# Side-chain recognition between a nanobody and a DUF5666 domain

The target was a bacterial DUF5666 domain-containing protein.

Target sequence: MKRLQGVITFKDIGRGTWEFLSKDGQRYEIVGGDESLYQDGQQVTIRGNILKDAMSAGNIGPIFEVQSIED

Starting nanobody, numbered sequentially along the chain: QVQLQESGGGLVQAGGSLRLSCAASGSISKIFSWGWYRQAPGKEREFVATILSRGSTYYADSVKGRFTISRDNAKNTVYLQMNSLKPEDTAVYYCAVSLVPGGLSSYTKIYWGQGTQVTVSS

A model of the two together, with the target as the first chain:
């Protein structure tokens, strides 16, 4: 399980995608977690797993499946 | 299993308005997000608007300020109010839903409607 700090942004590229920009500069498409996570511009710490065999259709980066939010 | 039925398309003069509806039916636990997409001839399907289960809305830049997405939870129906229509808004408009938090992404299962034609004449 991985812990990431960063910012969630809604991108209207492709089908409308939720991007997470981690502090280390890596971008992810995020899925799952609580509905409250999905707020444009929100800074959060998330825990979850990188889905190694899946890539975002919008070419953002790996998909990160959120299990919990820290804050 | 979710089925979507769009309605409300038609022919309208530039500057006019139309209201699209999309009714959901079937065995659903909870819809996280509703979306409207459009596809003009020879182009890829593009994002128009989305409304999340908590009520937040997001729009493509090309329609922001002119289109409004809304929903009626009692009827499992989402609407797209389209004002100040332009010829470039001409397309088949599709409703889509996701049952999983996140965007209407290729990773999550997305349910699509059959589409409704909107034609804006100059």

All structures and changes in binding described here were computed, and none was verified by experiment.

## Round 1: Asp32 and Lys59

Aspartate in place of Phe32 (CDR1), with lysine in place of Tyr59 (CDR2), was predicted to weaken binding greatly. Phe32 had rested against the target's Glu35 and Tyr38, while Tyr59 only grazed its Asp12. The variant had no reliable pose, but a carboxylate beside Glu35 may have been repelled.

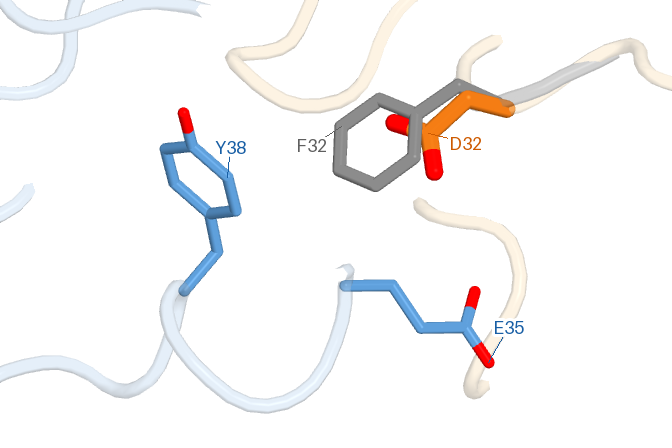
Aspartate in place of Phe32 near the target's Glu35 and Tyr38, with the old side chain gray, the new one orange and target residues blue. Each close-up shows one of several predicted models, with close polar atoms joined by dashes; only those that persist from model to model count as bonds in the text.

## Round 2: Arg52 and Phe53

Arginine in place of Leu52 and phenylalanine in place of Ser53, both in CDR2, left predicted affinity essentially unchanged. Arg52 kept leucine's contact with the target's Trp18, reached its Tyr38 and paired with its Glu35. However, Glu35 lost its hydrogen bond from the binder's Ser53 and its salt bridge with Lys30, so gains and losses may have cancelled.

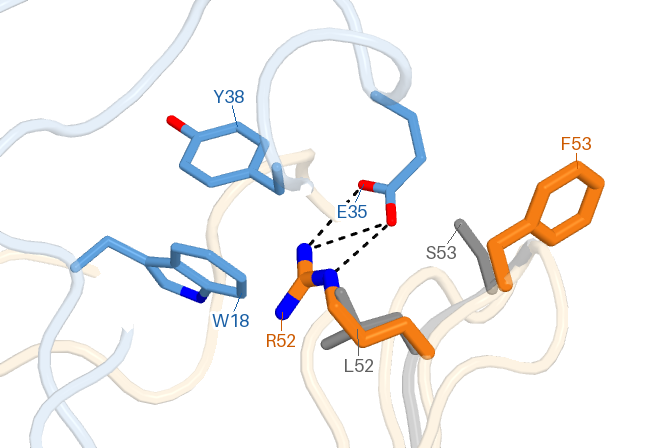
Arginine and phenylalanine in place of Leu52 and Ser53, with the target's Trp18, Glu35 and Tyr38.

## Round 3: Glu54 and Ser107

Glutamate in place of Arg54 (CDR2) and serine in place of Tyr107 (CDR3) were expected to reduce affinity. Arg54 had lain against the target's helical Glu35 and Ser36, and Tyr107 had covered its Val31, Leu51, Ala54 and Ile63. No dependable pose emerged; charge repulsion and lost hydrophobic coverage were both plausible causes.

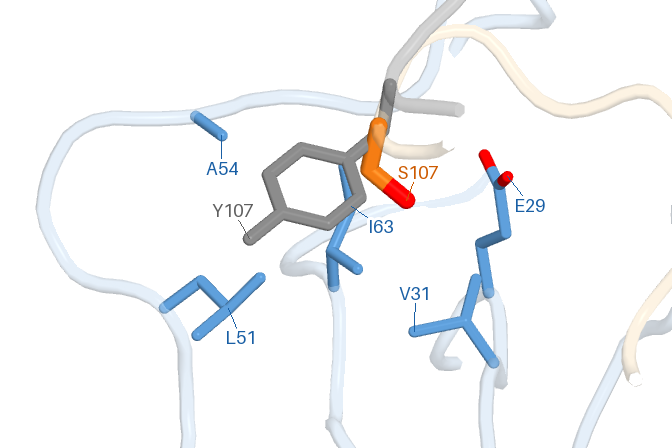
Serine in place of Tyr107, with the target's Val31, Leu51, Ala54 and Ile63.

## Round 4: Ile50 and Val59

In CDR2, isoleucine in place of Thr50 and valine in place of Tyr59 were computed to be roughly neutral. Isoleucine met the target's Phe10 just as threonine had, and Val59 made no lasting contact. Neither the hydroxyl at 50 nor the ring at 59 appeared essential.

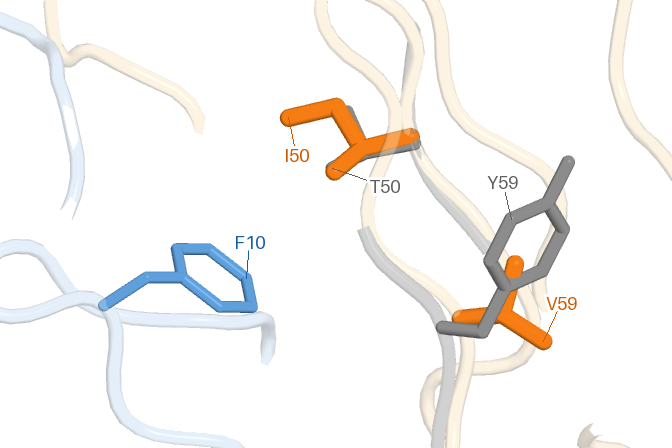
Isoleucine and valine in place of Thr50 and Tyr59, with the target's Phe10.

## Round 5: Asn59 and Arg107

Predicted binding hardly moved with asparagine in place of Tyr59 and arginine in place of Tyr107. Asn59 stayed clear of the target. Arg107 retained contact with the target's Val31, Leu51 and Ile63 but not Ala54, suggesting that its long aliphatic stem could stand in for a ring.

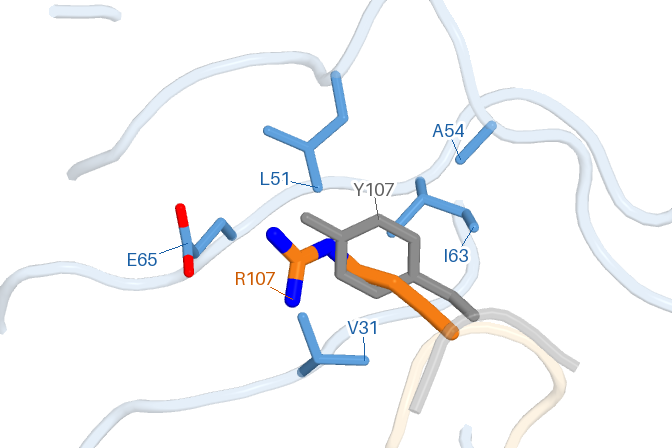
Arginine in place of Tyr107, with the target's Val31, Leu51, Ala54 and Ile63.

## Round 6: Pro50 and Asp59

Proline in place of Thr50, with aspartate in place of Tyr59, was predicted to impair binding severely. The variant could not be placed with confidence. Proline may have distorted the binder's strand facing the target's Phe10, or aspartate may have repelled the target's nearby Asp12.

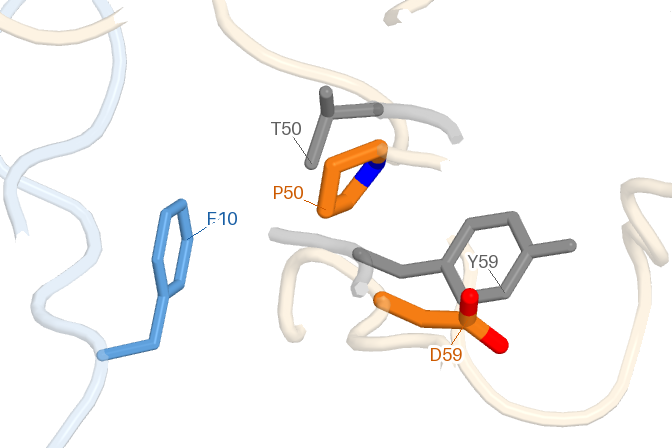
Proline and aspartate in place of Thr50 and Tyr59, with the target's Phe10.

## Round 7: Tyr102 and Asp103

Tyrosine in place of Gly102 and aspartate in place of Gly103, both in CDR3, were computed to be highly unfavorable. Gly102 had skimmed the target's Trp18, Ile30, Val31 and Tyr38, and Gly103 its Gly16 and Trp18. No credible pose was found, perhaps because side chains did not fit there.

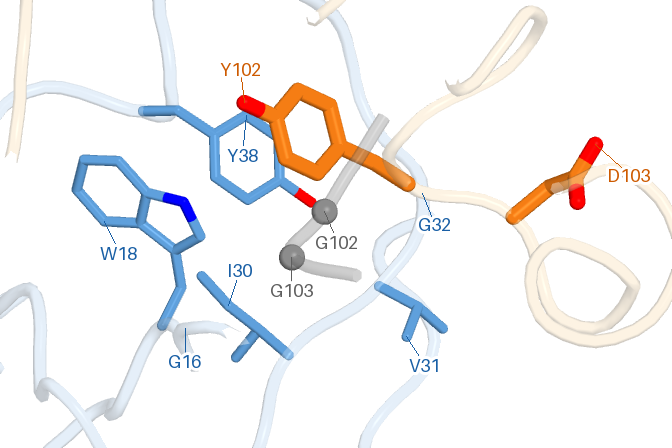
Tyrosine and aspartate in place of Gly102 and Gly103, with the target's Gly16, Trp18, Val31 and Tyr38.

## Round 8: Lys53 and Pro103

A large drop in affinity was expected from lysine in place of Ser53 and proline in place of Gly103. Ser53 had hydrogen-bonded to the target's Glu35, a charge that lysine could in principle complement. Proline, however, forbids many backbone angles open to glycine. With the pose unresolved, neither mutation could be singled out.

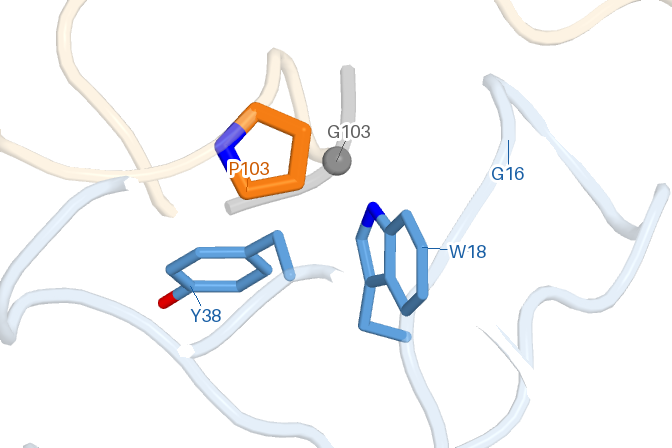
Proline in place of Gly103, with the target's Gly16, Trp18 and Tyr38.

## Round 9: His54 and Tyr102

Histidine in place of Arg54, with tyrosine in place of Gly102, was predicted to weaken binding sharply. The complex was again poorly defined. Histidine offered less reach and charge toward the target's Glu35, and the tyrosine may have crowded its Trp18.

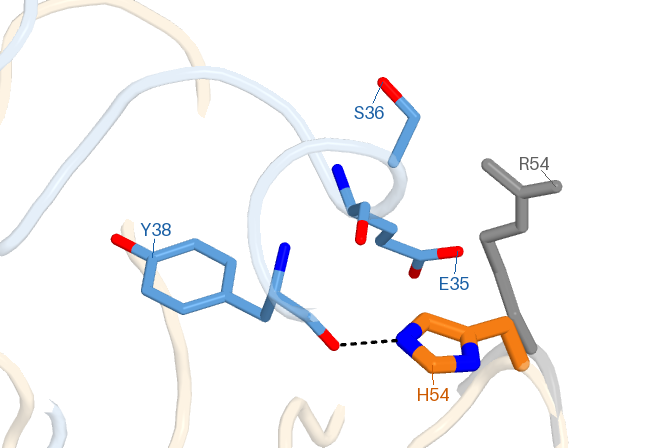
Histidine in place of Arg54, with the target's Glu35, Ser36 and Tyr38.

## Round 10: Tyr102 and Asn103

Tyrosine in place of Gly102, now with asparagine in place of Gly103, was expected to reduce affinity greatly. As in round 7, no reliable pose resulted. Since asparagine is neutral, the charge of Asp103 was probably not the whole of the earlier difficulty.

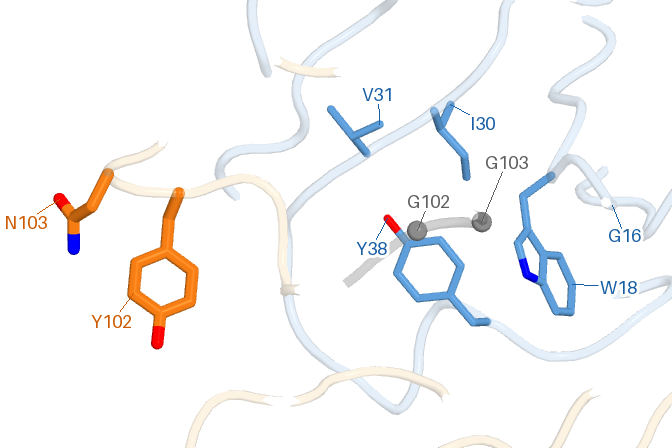
Tyrosine and asparagine in place of Gly102 and Gly103, laid onto the parent's pose beside the target's Gly16, Trp18 and Tyr38.

## Round 11: Met32 and Leu101

Methionine in place of Phe32 and leucine in place of Pro101 (CDR3) were computed to be strongly unfavorable. Both original rings had touched the target's Tyr38, and Pro101 had shared a backbone hydrogen bond with its Gly32. The pose became uncertain, hinting that shape or rigidity mattered beyond hydrophobicity.

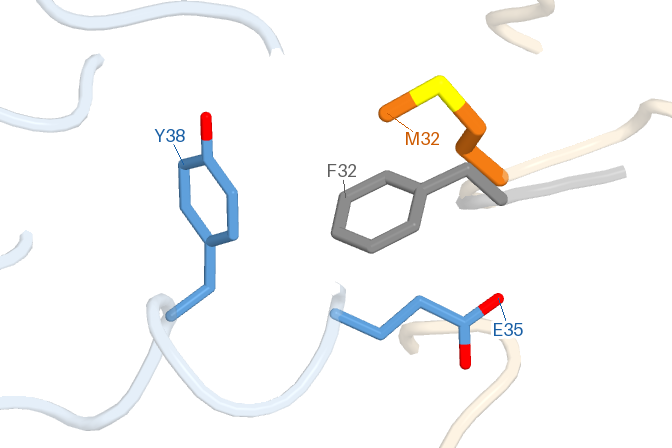
Methionine in place of Phe32, laid onto the parent's pose beside the target's Glu35 and Tyr38.

## Round 12: Ser102 and Ala104

Serine in place of Gly102 and alanine in place of Leu104 (CDR3) were predicted to impair binding greatly, and gave no trustworthy pose. Leu104 had only brushed the target's Arg15 and Gly16. Even a small side chain at 102 may have been too much, although leucine might also have supported the loop.

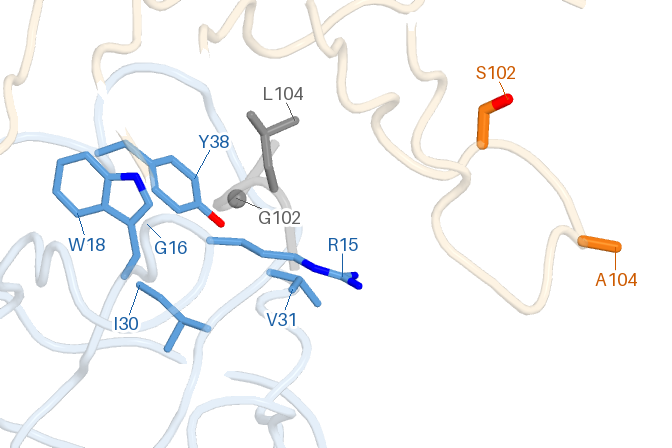
Serine and alanine in place of Gly102 and Leu104, laid onto the parent's pose beside the target's Arg15, Gly16 and Trp18.

## Round 13: Thr105 and Asp106

Threonine in place of Ser105 and aspartate in place of Ser106, both in CDR3, were expected to enhance affinity. The serines had hydrogen-bonded to the target's Glu29 and Ala57 backbone, respectively. Thr105 made only glancing contacts and Asp106 none that persisted, so the contacts did not explain the gain. This variant became the parent sequence.

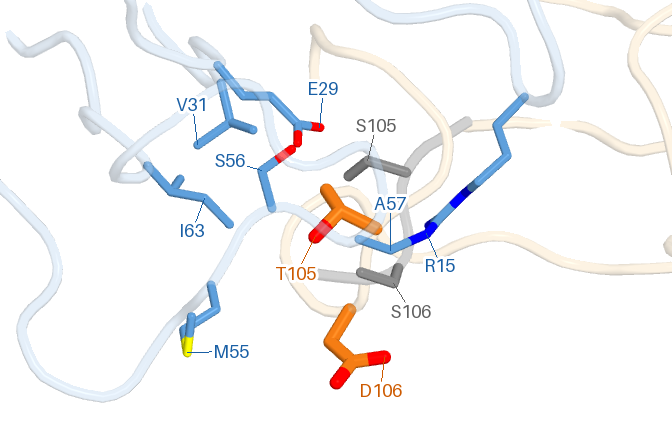
Threonine and aspartate in place of Ser105 and Ser106, with the target's Arg15, Glu29 and Ala57.

## Round 14: Gln54 and His58

Glutamine in place of Arg54 and histidine in place of Tyr58 (CDR2) were predicted to weaken binding. Gln54 traded packing against the target's Glu35 and Ser36 for a hydrogen bond to its Tyr38 backbone. His58 still touched the target's Phe10 and Trp18 but lost tyrosine's hold on its Asp40. A new hydrogen bond from Thr105 to the target's Glu29 apparently did not compensate.

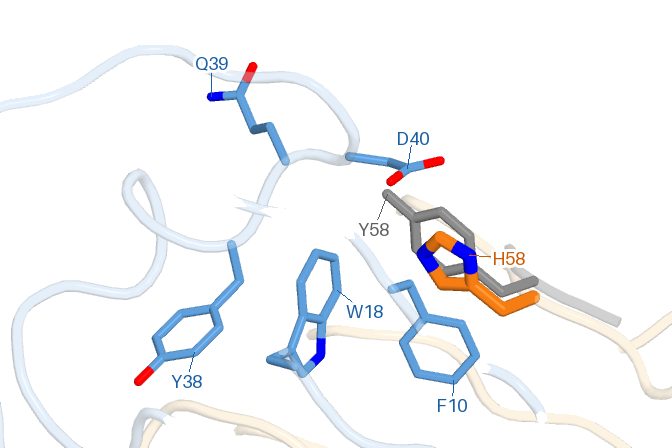
Histidine in place of Tyr58, with the target's Phe10, Trp18 and Asp40.

## Round 15: Gln54 and Arg107

Glutamine in place of Arg54, with arginine in place of Tyr107, was computed to be unfavorable. Gln54 scarcely reached the target's Glu35. Arg107 stayed against the target's Leu51 and formed a salt bridge with its Asp53, but left its Ala54 and Ile63. The lost packing may have outweighed the ion pair.

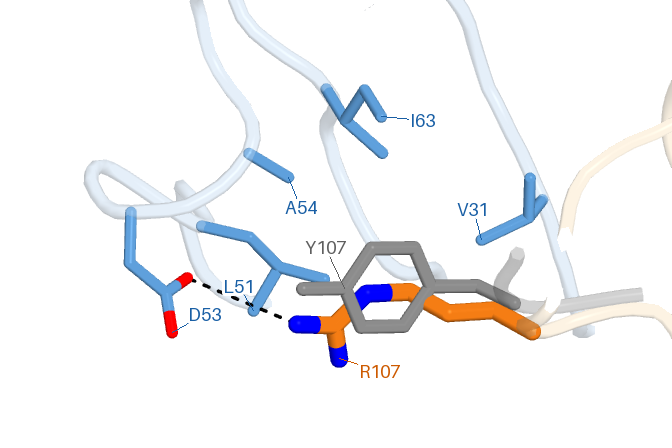
Arginine in place of Tyr107, with the target's Leu51, Asp53, Ala54 and Ile63.

## Round 16: Asp32 and Ile107

Aspartate in place of Phe32 and isoleucine in place of Tyr107 were expected to reduce affinity substantially. No convincing pose remained. The result echoed round 1, pointing to an acid beside the target's Glu35, though isoleucine may also have been too short to reach the patch around its Ile63.

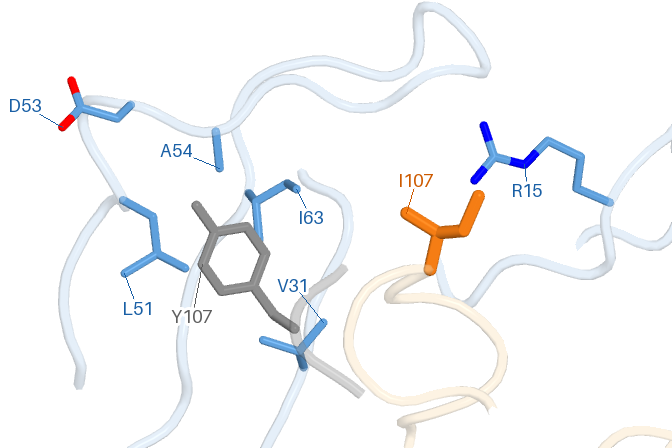
Isoleucine in place of Tyr107, laid onto the parent's pose beside the target's Leu51, Ala54 and Ile63.

## Round 17: Gln52 and Arg107

Glutamine in place of Leu52, with arginine in place of Tyr107, was predicted to strengthen binding. The pose shifted. Gln52 remained against the target's Trp18, while Arg107 kept contact with its Ile63, formed a salt bridge with its Glu29 and hydrogen-bonded to its Met55 backbone.

The binder's Arg54 now paired with the target's Glu35, and its Ser56 engaged the target's Gln39 and Asp40, although Phe32 and Phe47 gave up some contacts. Arg107 had brought no gain in rounds 5 and 15, so any benefit probably depended on this setting. Both mutations entered the parent sequence.

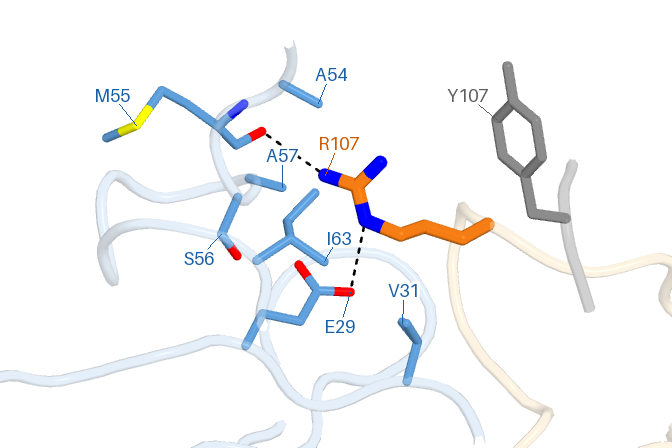
Arginine in place of Tyr107, with the old binder laid onto the new pose beside the target's Glu29, Met55 and Ile63.

## Round 18: Gln54 and His58

On this parent sequence, glutamine in place of Arg54 and histidine in place of Tyr58 were computed to make little difference. Gln54 replaced the salt bridge to the target's Glu35 with a hydrogen bond. His58 kept contact with the target's Phe10 and, unlike in round 14, hydrogen-bonded to its Asp40, possibly offsetting the lost charge.

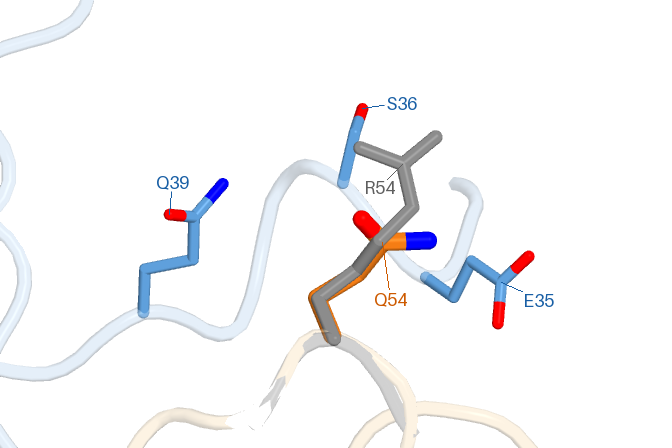
Glutamine in place of Arg54, with the target's Glu35, Ser36 and Gln39.

## Round 19: Met34 and His58

Methionine in place of Trp34 (CDR1) and histidine in place of Tyr58 were predicted to improve binding. Neither residue at 34 made steady target contact. His58 again joined the target's Phe10 and Asp40, and Asp106 gained a backbone hydrogen bond with its Gly16. The advantage over round 18 could have come from retaining Arg54 or from an indirect effect of Met34. Both mutations were kept.

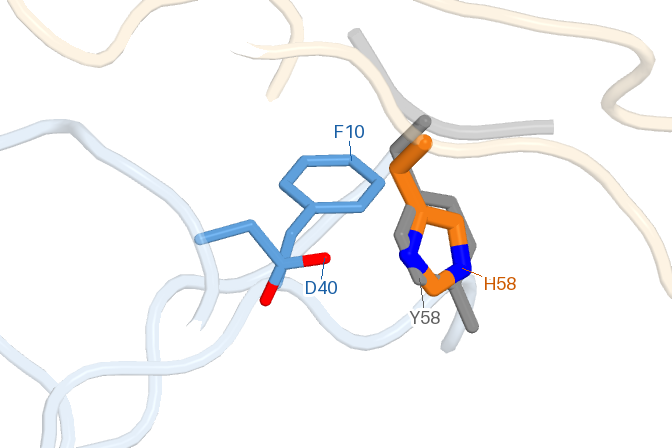
Histidine in place of Tyr58, with the target's Phe10 and Asp40.

## What the predictions favored

The best design combined the mutations of rounds 13, 17 and 19. It was predicted to bind far more strongly than the starting nanobody, with moderate confidence in its modelled interface.

Final sequence: QVQLQESGGGLVQAGGSLRLSCAASGSISKIFSMGWYRQAPGKEREFVATIQSRGSTHYADSVKGRFTISRDNAKNTVYLQMNSLKPEDTAVYYCAVSLVPGGLTDRTKIYWGQGTQVTVSS

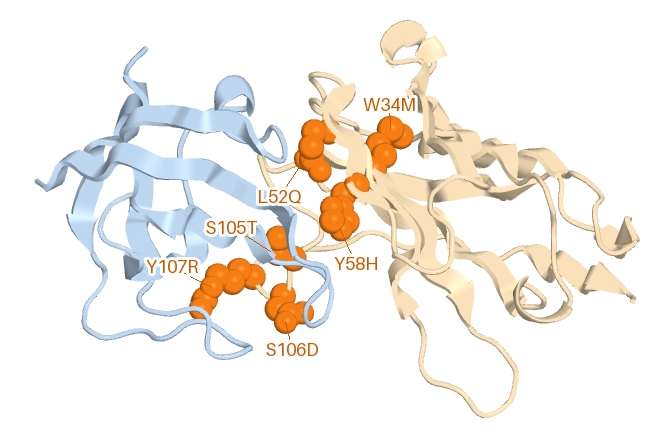
The final complex, with the target pale blue, the binder pale orange and side chains that differ from the start as orange spheres.

The predictions favored cations and hydrogen-bond donors facing the target's acids: the binder's Lys30, Ser53 and Arg54 around Glu35, His58 at Asp40, and a long arginine at 107 spanning Glu29 and Ile63. The target's Phe10 was covered by the binder's Phe47, Thr50 and His58, and its Trp18 accepted glutamine at 52. Its Arg15–Gly16 loop was held by the binder's Tyr37, Thr105, Asp106, Ile110 and Trp112.

Because mutations came in pairs, the cautions were inferences. The predictions favored keeping the binder's Phe32, Pro101, Gly102 and Gly103, and avoiding acids at 32 and 54, proline at 50, charges at 59 and short side chains at 107.